# Shaping a nanobody against a heavy metal-responsive regulator

A tryptophan sits amid a mostly helical site on this target, a heavy metal-responsive transcriptional regulator from Alphaproteobacteria, with methionines, phenylalanines and charged residues around it. The binder was a nanobody, numbered here sequentially rather than by an antibody scheme. All structures and binding outcomes were computed predictions, never assay measurements.

Target sequence: MVPVMLISQIAKQTGVTKDAIRHYVNLGLLRPTPRRAGSRVYKDFSEQDSERLKWIIMGKSLGFTLSEIEHYLTMFMDNNLSREDAAEMFRAKLSEVEDRINQLQTIKARLTEKLETTYSE

Starting nanobody: EVQLVESGGGLVQAGGSLGLSCSASGLIDRISSMGWYRQAPGKQREFVARIYLFFGEEYADTVKGRFTISRDNAKNTVYLQMNSLKPEDTAVYYCSSFDRGFNQYWGQGTLVTVSS

Predicted starting complex, target first:
Amino acid sequence: MVPVMLISQIAKQTGVTKDAIRHYVNLGLLRPTPRRAGSRVYKDFSEQDSERLKWIIMGKSLGFTLSEIEHYLTMFMDNNLSREDAAEMFRAKLSEVEDRINQLQTIKARLTEKLETTYSE
Amino acid sequence: EVQLVESGGGLVQAGGSLGLSCSASGLIDRISSMGWYRQAPGKQREFVARIYLFFGEEYADTVKGRFTISRDNAKNTVYLQMNSLKPEDTAVYYCSSFDRGFNQYWGQGTLVTVSS
Repeated sequence: MVPVMLISQIAKQTGVTKDAIRHYVNLGLLRPTPRRAGSRVYKDFSEQDSERLKWIIMGKSLGFTLSEIEHYLTMFMDNNLSREDAAEMFRAKLSEVEDRINQLQTIKARLTEKLETTYSE
Repeated sequence: EVQLVESGGGLVQAGGSLGLSCSASGLIDRISSMGWYRQAPGKQREFVARIYLFFGEEYADTVKGRFTISRDNAKNTVYLQMNSLKPEDTAVYYCSSFDRGFNQYWGQGTLVTVSS
């Protein structure tokens, strides 16, 4: 059996800060089990929580926001995210990134022109 | 419920290669990822590699560049190709999967022995 982890252990295992992990718990993306030890309540993170966290890390690495990750993870868990739906999700994110690149290229061109016309000798 | 069956373990010389396979059966339409863990004698079980339904592959640092995980979607089978094997790779290798509810399932393991 895989033992449960304290927040410090899952943070070290995944490379994610404790503050980020607390934030994901508050959003309902991670679901540790509360454990009472005297007057204190600790949160026990399972291998399931580690796997959920890996899903969050991968989504963020592709430019998805936490709101988007929460939405798609919920669809996935409810069996409402097909392979075709996932492909459309990735295509939409790619299109968003391509639009931002085009916007930045336009800004670069305008700055270059300003420097060449206004501030050149 | 998901059943996982590993095969392909055995004895191999250091520097050699070995391929493992893992077949899934049962409620396979809910599987979200499949992968491999290993456990050497007297040590904790450790992650080796995983392949996700939607996100690609993940590897432990100790095996990157030497091991390759792949899957055959039609057969619900995942493969682990292990190259440049070292004596430190000697372990029982366990297939594992997560379902969409993040429940974890385990195979019974297959022994890989790497001799020097």

Each round made substitutions in the best nanobody so far, called the parent.

## Round 1

Phenylalanine 54 went to tyrosine, phenylalanine 55 to leucine and glutamine 104 to glutamate. In CDR2, Phe54 had rested on target Phe76, Leu81, Ser82, Arg83 and Ala86, and Phe55 on target Trp55 and Met58. Gln104 had grazed target Glu47. The modelled interaction weakened, and no reliable pose emerged to single out a cause.

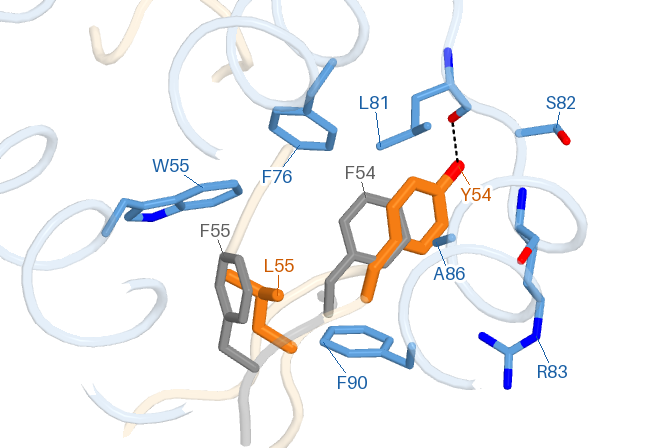
Phe54 to tyrosine and Phe55 to leucine near target Trp55, Phe76 and Arg83, with old side chains gray, new ones orange and target residues blue. The close-ups each come from a single predicted structure, whose polar contacts are dashed; the text follows the consensus of the predictions, so the two can differ.

## Round 2

Phenylalanine 54, on that same patch, was changed alone to lysine. Predicted binding became much weaker, with no dependable pose. Trading a packed ring for a positive charge near target Arg83 was probably unfavorable.

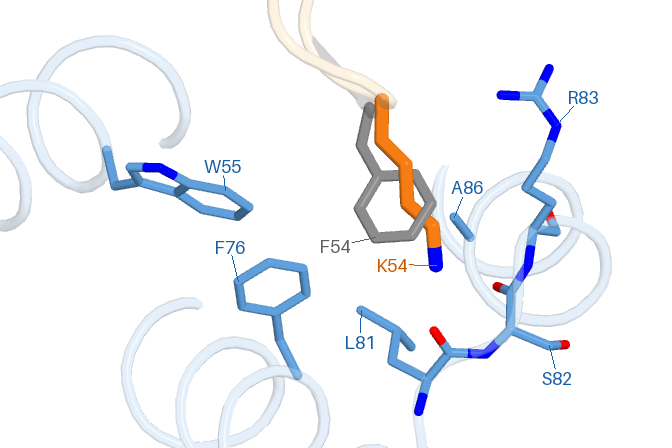
Phe54 to lysine, overlaid on the parent's pose near target Phe76, Leu81 and Arg83.

## Round 3

In CDR3, phenylalanine 98 became asparagine, arginine 100 glutamate and phenylalanine 102 isoleucine. Phe98 had covered target Glu47 and Glu51, Arg100 had hydrogen-bonded to target Asn79 and the Phe76 backbone, and Phe102 had reached from target Gln48 to Met77. The modelled interaction was far weaker. With the docking uncertain, no single substitution could be blamed.

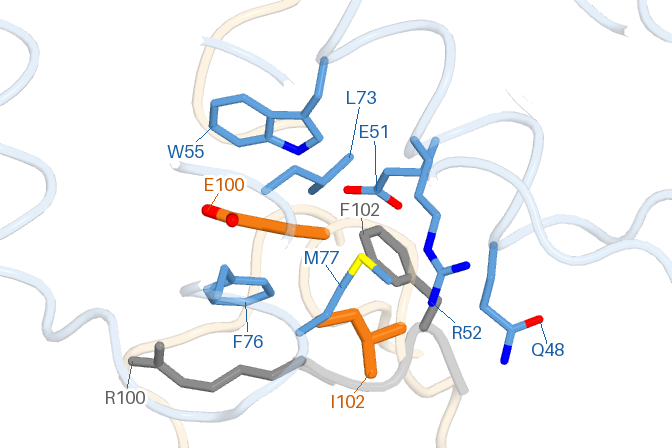
Phe102 to isoleucine and Arg100 to glutamate near target Gln48, Phe76 and Met77.

## Round 4

CDR2 took phenylalanine 55 to methionine, glycine 56 to phenylalanine and glutamate 58 to tryptophan. Phe55 had touched target Trp55 and Met58, Gly56 nothing consistently, and Glu58 target Lys54. The modelled interaction strengthened, making this the parent.

Met55 found no lasting partner, but Phe56 lay against target Met58 and Leu62, and Trp58 against target Lys54, Ile57 and Met58. Burying this largely nonpolar helix face plausibly helped, though the round could not divide the credit.

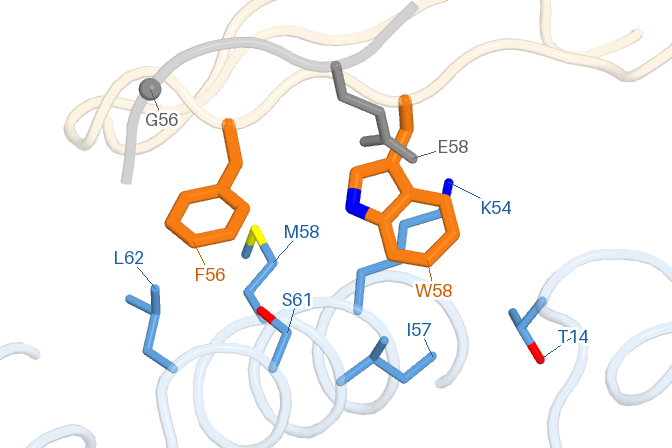
Glu58 to tryptophan and Gly56 to phenylalanine beside target Lys54, Ile57, Met58 and Leu62.

## Round 5

Phenylalanine 54 to lysine was tried on the new parent, where the ring touched target Trp55, Ala86 and Phe90. Predicted binding was essentially unchanged, and the parent stayed. The lysine made no stable contact. Unlike in round 2, the ring was dispensable, perhaps because Phe56 and Trp58 now anchored the loop.

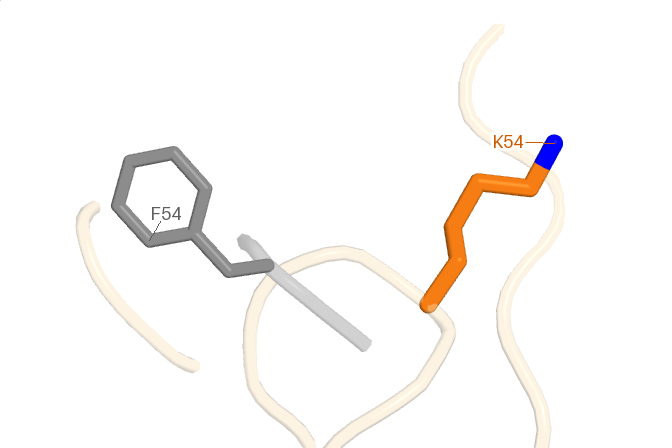
Phe54 to lysine, with the parent overlaid on the new pose and no target residue near enough to draw.

## Round 6

Phenylalanine 98, lying across target Glu47, Gln48 and Glu51, went to valine. This sharply weakened the modelled interaction. Valine held no contact, and binder Ser33 lost its hydrogen bond to target Glu51. The side chain was probably too short to reach the helix.

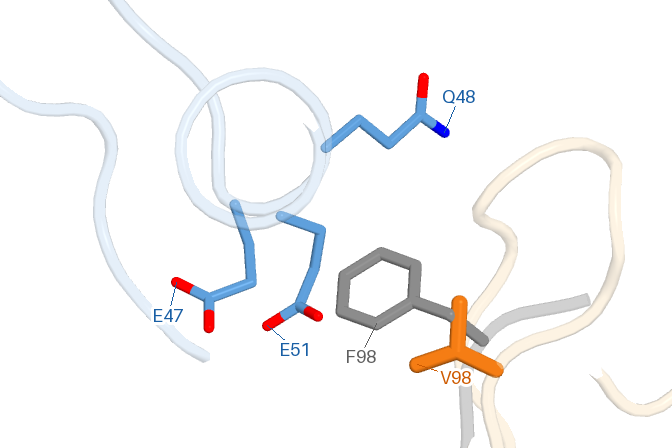
Phe98 to valine opposite target Glu47, Gln48 and Glu51.

## Round 7

Serine 32 in CDR1 became tryptophan, leucine 53 valine and phenylalanine 54 tyrosine. Ser32 and Leu53 had both leaned on target Phe76, and Phe54 on target Trp55, Ala86 and Phe90. The result was a weaker modelled interaction.

Trp32 reached target Trp55, Met58 and Phe76, but Val53 fell away and Tyr54 kept only target Phe90. Binder Tyr52 and Phe102 both left target Trp55, so the added bulk may have displaced existing contacts.

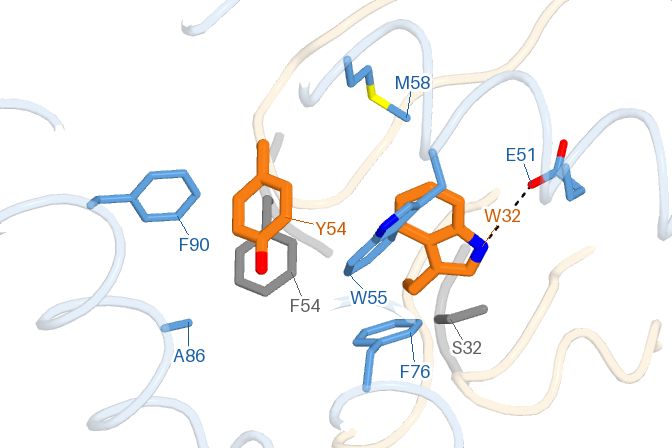
Phe54 to tyrosine and Ser32 to tryptophan near target Trp55, Met58, Phe76 and Phe90.

## Round 8

Arginine 30 went to lysine, phenylalanine 98 to tryptophan and arginine 100 to leucine. Arg30 had brushed target Met77, Phe98 had covered target Glu47, Gln48 and Glu51, and Arg100 had met target Phe76 and Asn79. The modelled interaction held about level, so the parent was kept.

Lys30 hydrogen-bonded to the target's Leu81 backbone, Trp98 kept the old ring's partners, and Leu100 settled against target Phe76, Leu81 and Ser82. These contacts may have offset the lost hydrogen bond to target Asn79.

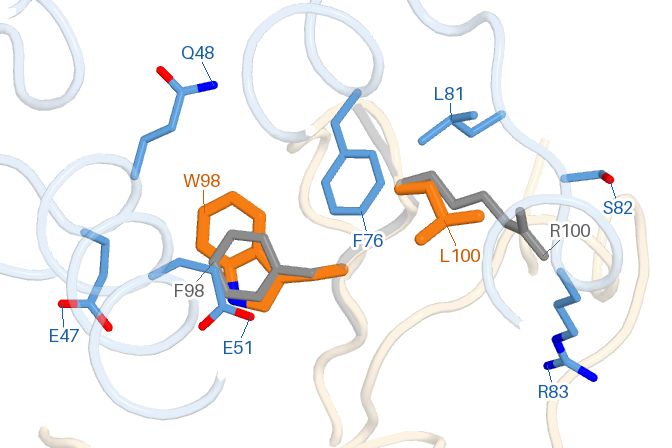
Arg100 to leucine and Phe98 to tryptophan near target Glu51, Phe76 and Leu81, with the parent overlaid on the new pose.

## Round 9

Tryptophan 58, resting on target Lys54, Ile57 and Met58, reverted to glutamate. Predicted binding fell steeply. The glutamate formed a salt bridge with target Lys54 but left the other residues behind. This isolated Trp58 as important, and suggested that nonpolar coverage here outweighed an ion pair.

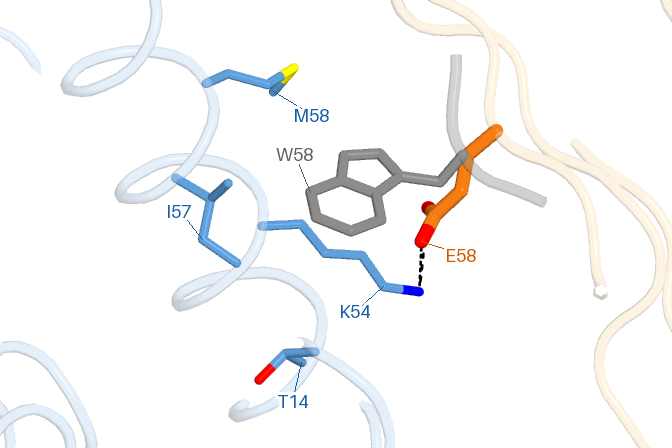
Trp58 to glutamate beside target Lys54, Ile57 and Met58.

## Round 10

The substitutions were tyrosine 52 to arginine, phenylalanine 98 to lysine and glutamine 104 to glutamate. Tyr52 had hydrogen-bonded to target Glu51 and touched target Trp55 and Met58. Phe98 had spanned target Glu47, Gln48 and Glu51, while Gln104 only skimmed that area. The modelled interaction came out far weaker, without a trustworthy pose to explain it.

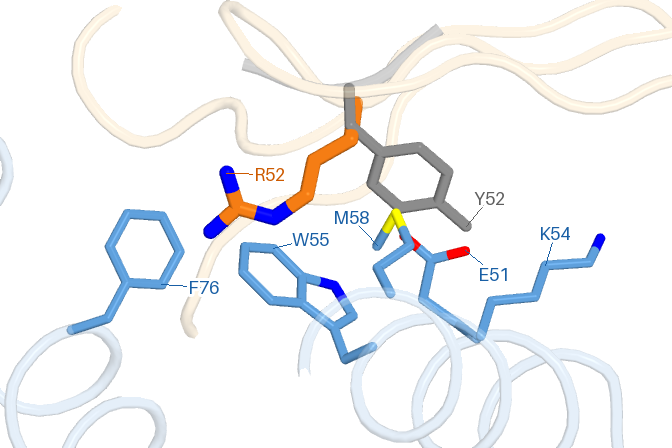
Tyr52 to arginine, overlaid on the parent's pose near target Glu51, Trp55 and Met58.

## Round 11

Phenylalanine 98, still over target Glu47, Gln48 and Glu51, went to lysine alone. The modelled interaction grew stronger, and this became the parent.

Lys98 formed salt bridges with target Glu47 and Glu51, likely combining the reach that valine lacked with a complementary charge. The pose shifted, bringing binder Met55 onto target Trp55 and binder Phe54 onto target Ser82 and Arg83. Round 10's loss therefore probably involved Arg52, Glu104 or both.

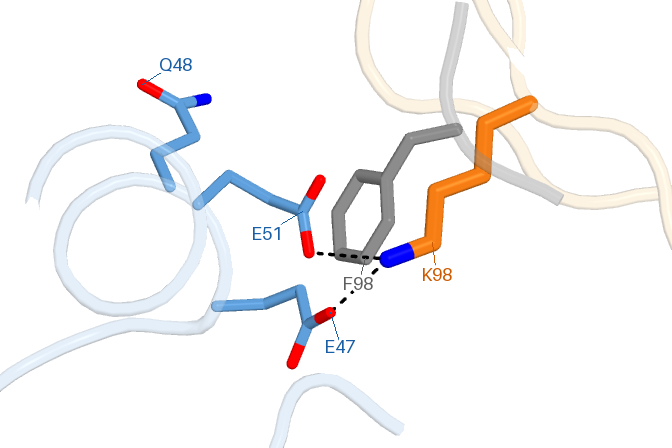
Phe98 to lysine facing target Glu47, Gln48 and Glu51.

## Round 12

Glutamate 57 became lysine, tryptophan 58 asparagine and arginine 100 histidine. Glu57 had grazed target Met58, and Trp58 had covered target Lys54, Ile57 and Met58. Arg100 had hydrogen-bonded to the target's Phe76 backbone beside Met77 and Asn79. Predicted binding weakened greatly, and no convincing pose formed. Round 9 made the loss of Trp58 a likely contributor.

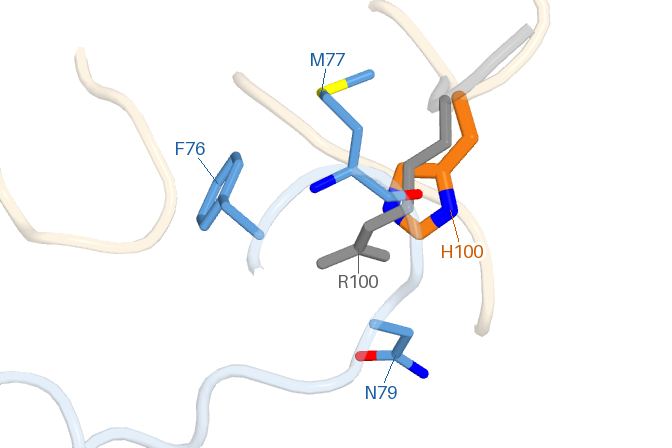
Arg100 to histidine, overlaid on the parent's pose near target Phe76, Met77 and Asn79.

## Round 13

Phenylalanine 54 went to asparagine, arginine 100 to histidine and phenylalanine 102 to serine. Phe54 had touched target Ser82, Arg83 and Ala86, Arg100 target Phe76, Met77 and Asn79, and Phe102 target Gln48, Glu51 and Met77. A much weaker modelled interaction followed.

His100 stayed against target Phe76 and Asn79 without the hydrogen bond, while Asn54 and Ser102 disengaged as the pose moved. Losing both rings probably stripped away too much packing.

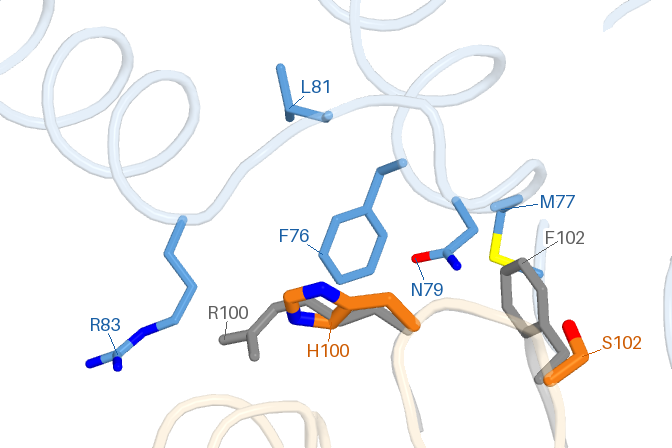
Arg100 to histidine and Phe102 to serine near target Phe76, Met77 and Asn79, with the parent overlaid on the new pose.

## Round 14

Phenylalanine 54, against target Ser82, Arg83 and Ala86, was changed to valine. The modelled interaction got weaker. Valine found no regular partner, and the pose shifted, pulling binder Leu53 and Met55 off target Phe76. The ring seemed to steady this parent's pose, although round 5 showed that its value depended on context.

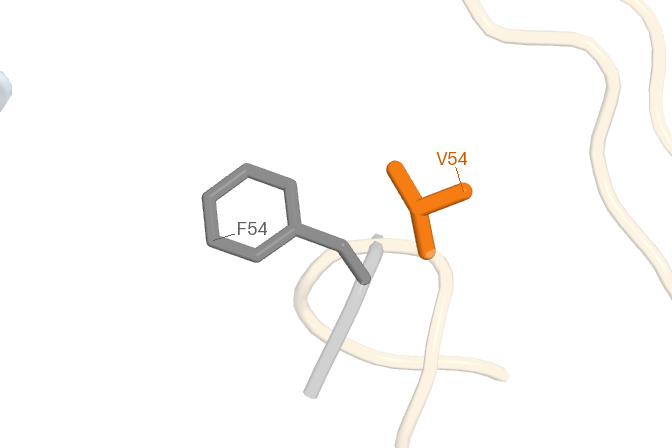
Phe54 to valine, with the parent overlaid on the new pose and no target residue within drawing range.

## Round 15

Leucine 53 became alanine, lysine 98 phenylalanine and arginine 100 proline. Leu53 had touched target Phe76, Lys98 had paired with target Glu47 and Glu51, and Arg100 had bonded to the target's Phe76 backbone. Together they left the modelled interaction far weaker.

In a shifted pose, Ala53 lost contact, Phe98 offered packing in place of salt bridges, and Pro100 only brushed target Met77 and Asn79. Undoing round 11 probably explained part of the drop.

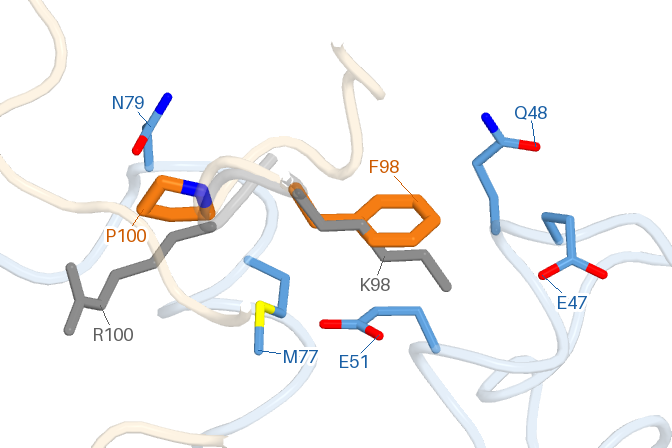
Lys98 to phenylalanine and Arg100 to proline near target Glu47, Glu51, Met77 and Asn79, with the parent overlaid on the new pose.

## Round 16

Arginine 100, bonded to the target's Phe76 backbone and lying along Met77 and Asn79, went to serine alone. Predicted binding weakened dramatically. Serine merely grazed target Met77. Since leucine had been tolerated alongside other substitutions in round 8, reach and packing may have mattered as much as charge.

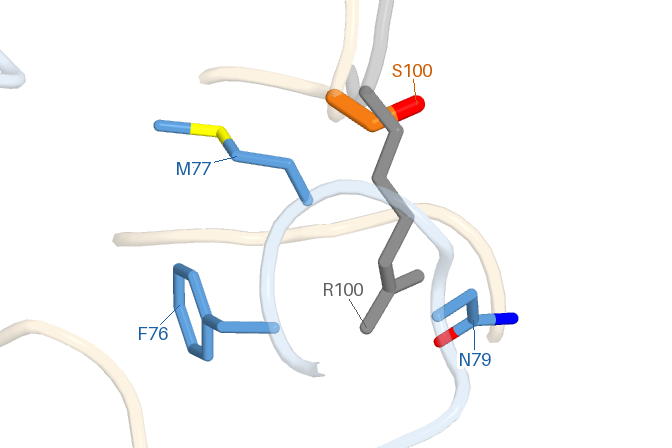
Arg100 to serine beside target Phe76, Met77 and Asn79.

## What this target wants

The best design came from round 11 and carried Met55, Phe56, Trp58 and Lys98. Its modelled interaction was far stronger than the starting nanobody's, with moderate confidence in the interface.

Final nanobody: EVQLVESGGGLVQAGGSLGLSCSASGLIDRISSMGWYRQAPGKQREFVARIYLFMFEWYADTVKGRFTISRDNAKNTVYLQMNSLKPEDTAVYYCSSKDRGFNQYWGQGTLVTVSS

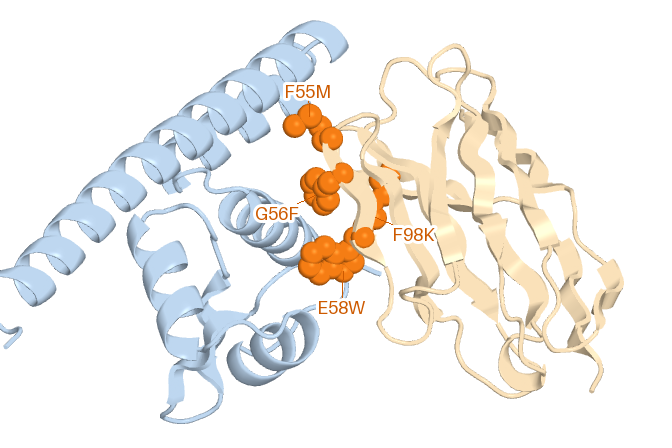
The final complex, with the target pale blue, the binder pale orange and side chains differing from the start as orange spheres.

The predictions favored broad nonpolar coverage from CDR2: tryptophan at binder position 58 over target Lys54, Ile57 and Met58, accompanied by Met55 and Phe56 around target Trp55. In CDR3, they favored lysine at 98 for target Glu47 and Glu51, and a long side chain at 100, such as arginine, beside target Phe76 and Asn79. Binder Phe54 helped in the final pose. Binder Tyr52 and Phe102 also looked worth keeping, though neither was tested alone.

The predictions argued against short side chains at 98 or 100, valine at 54, and giving up the tryptophan at 58 for a salt bridge.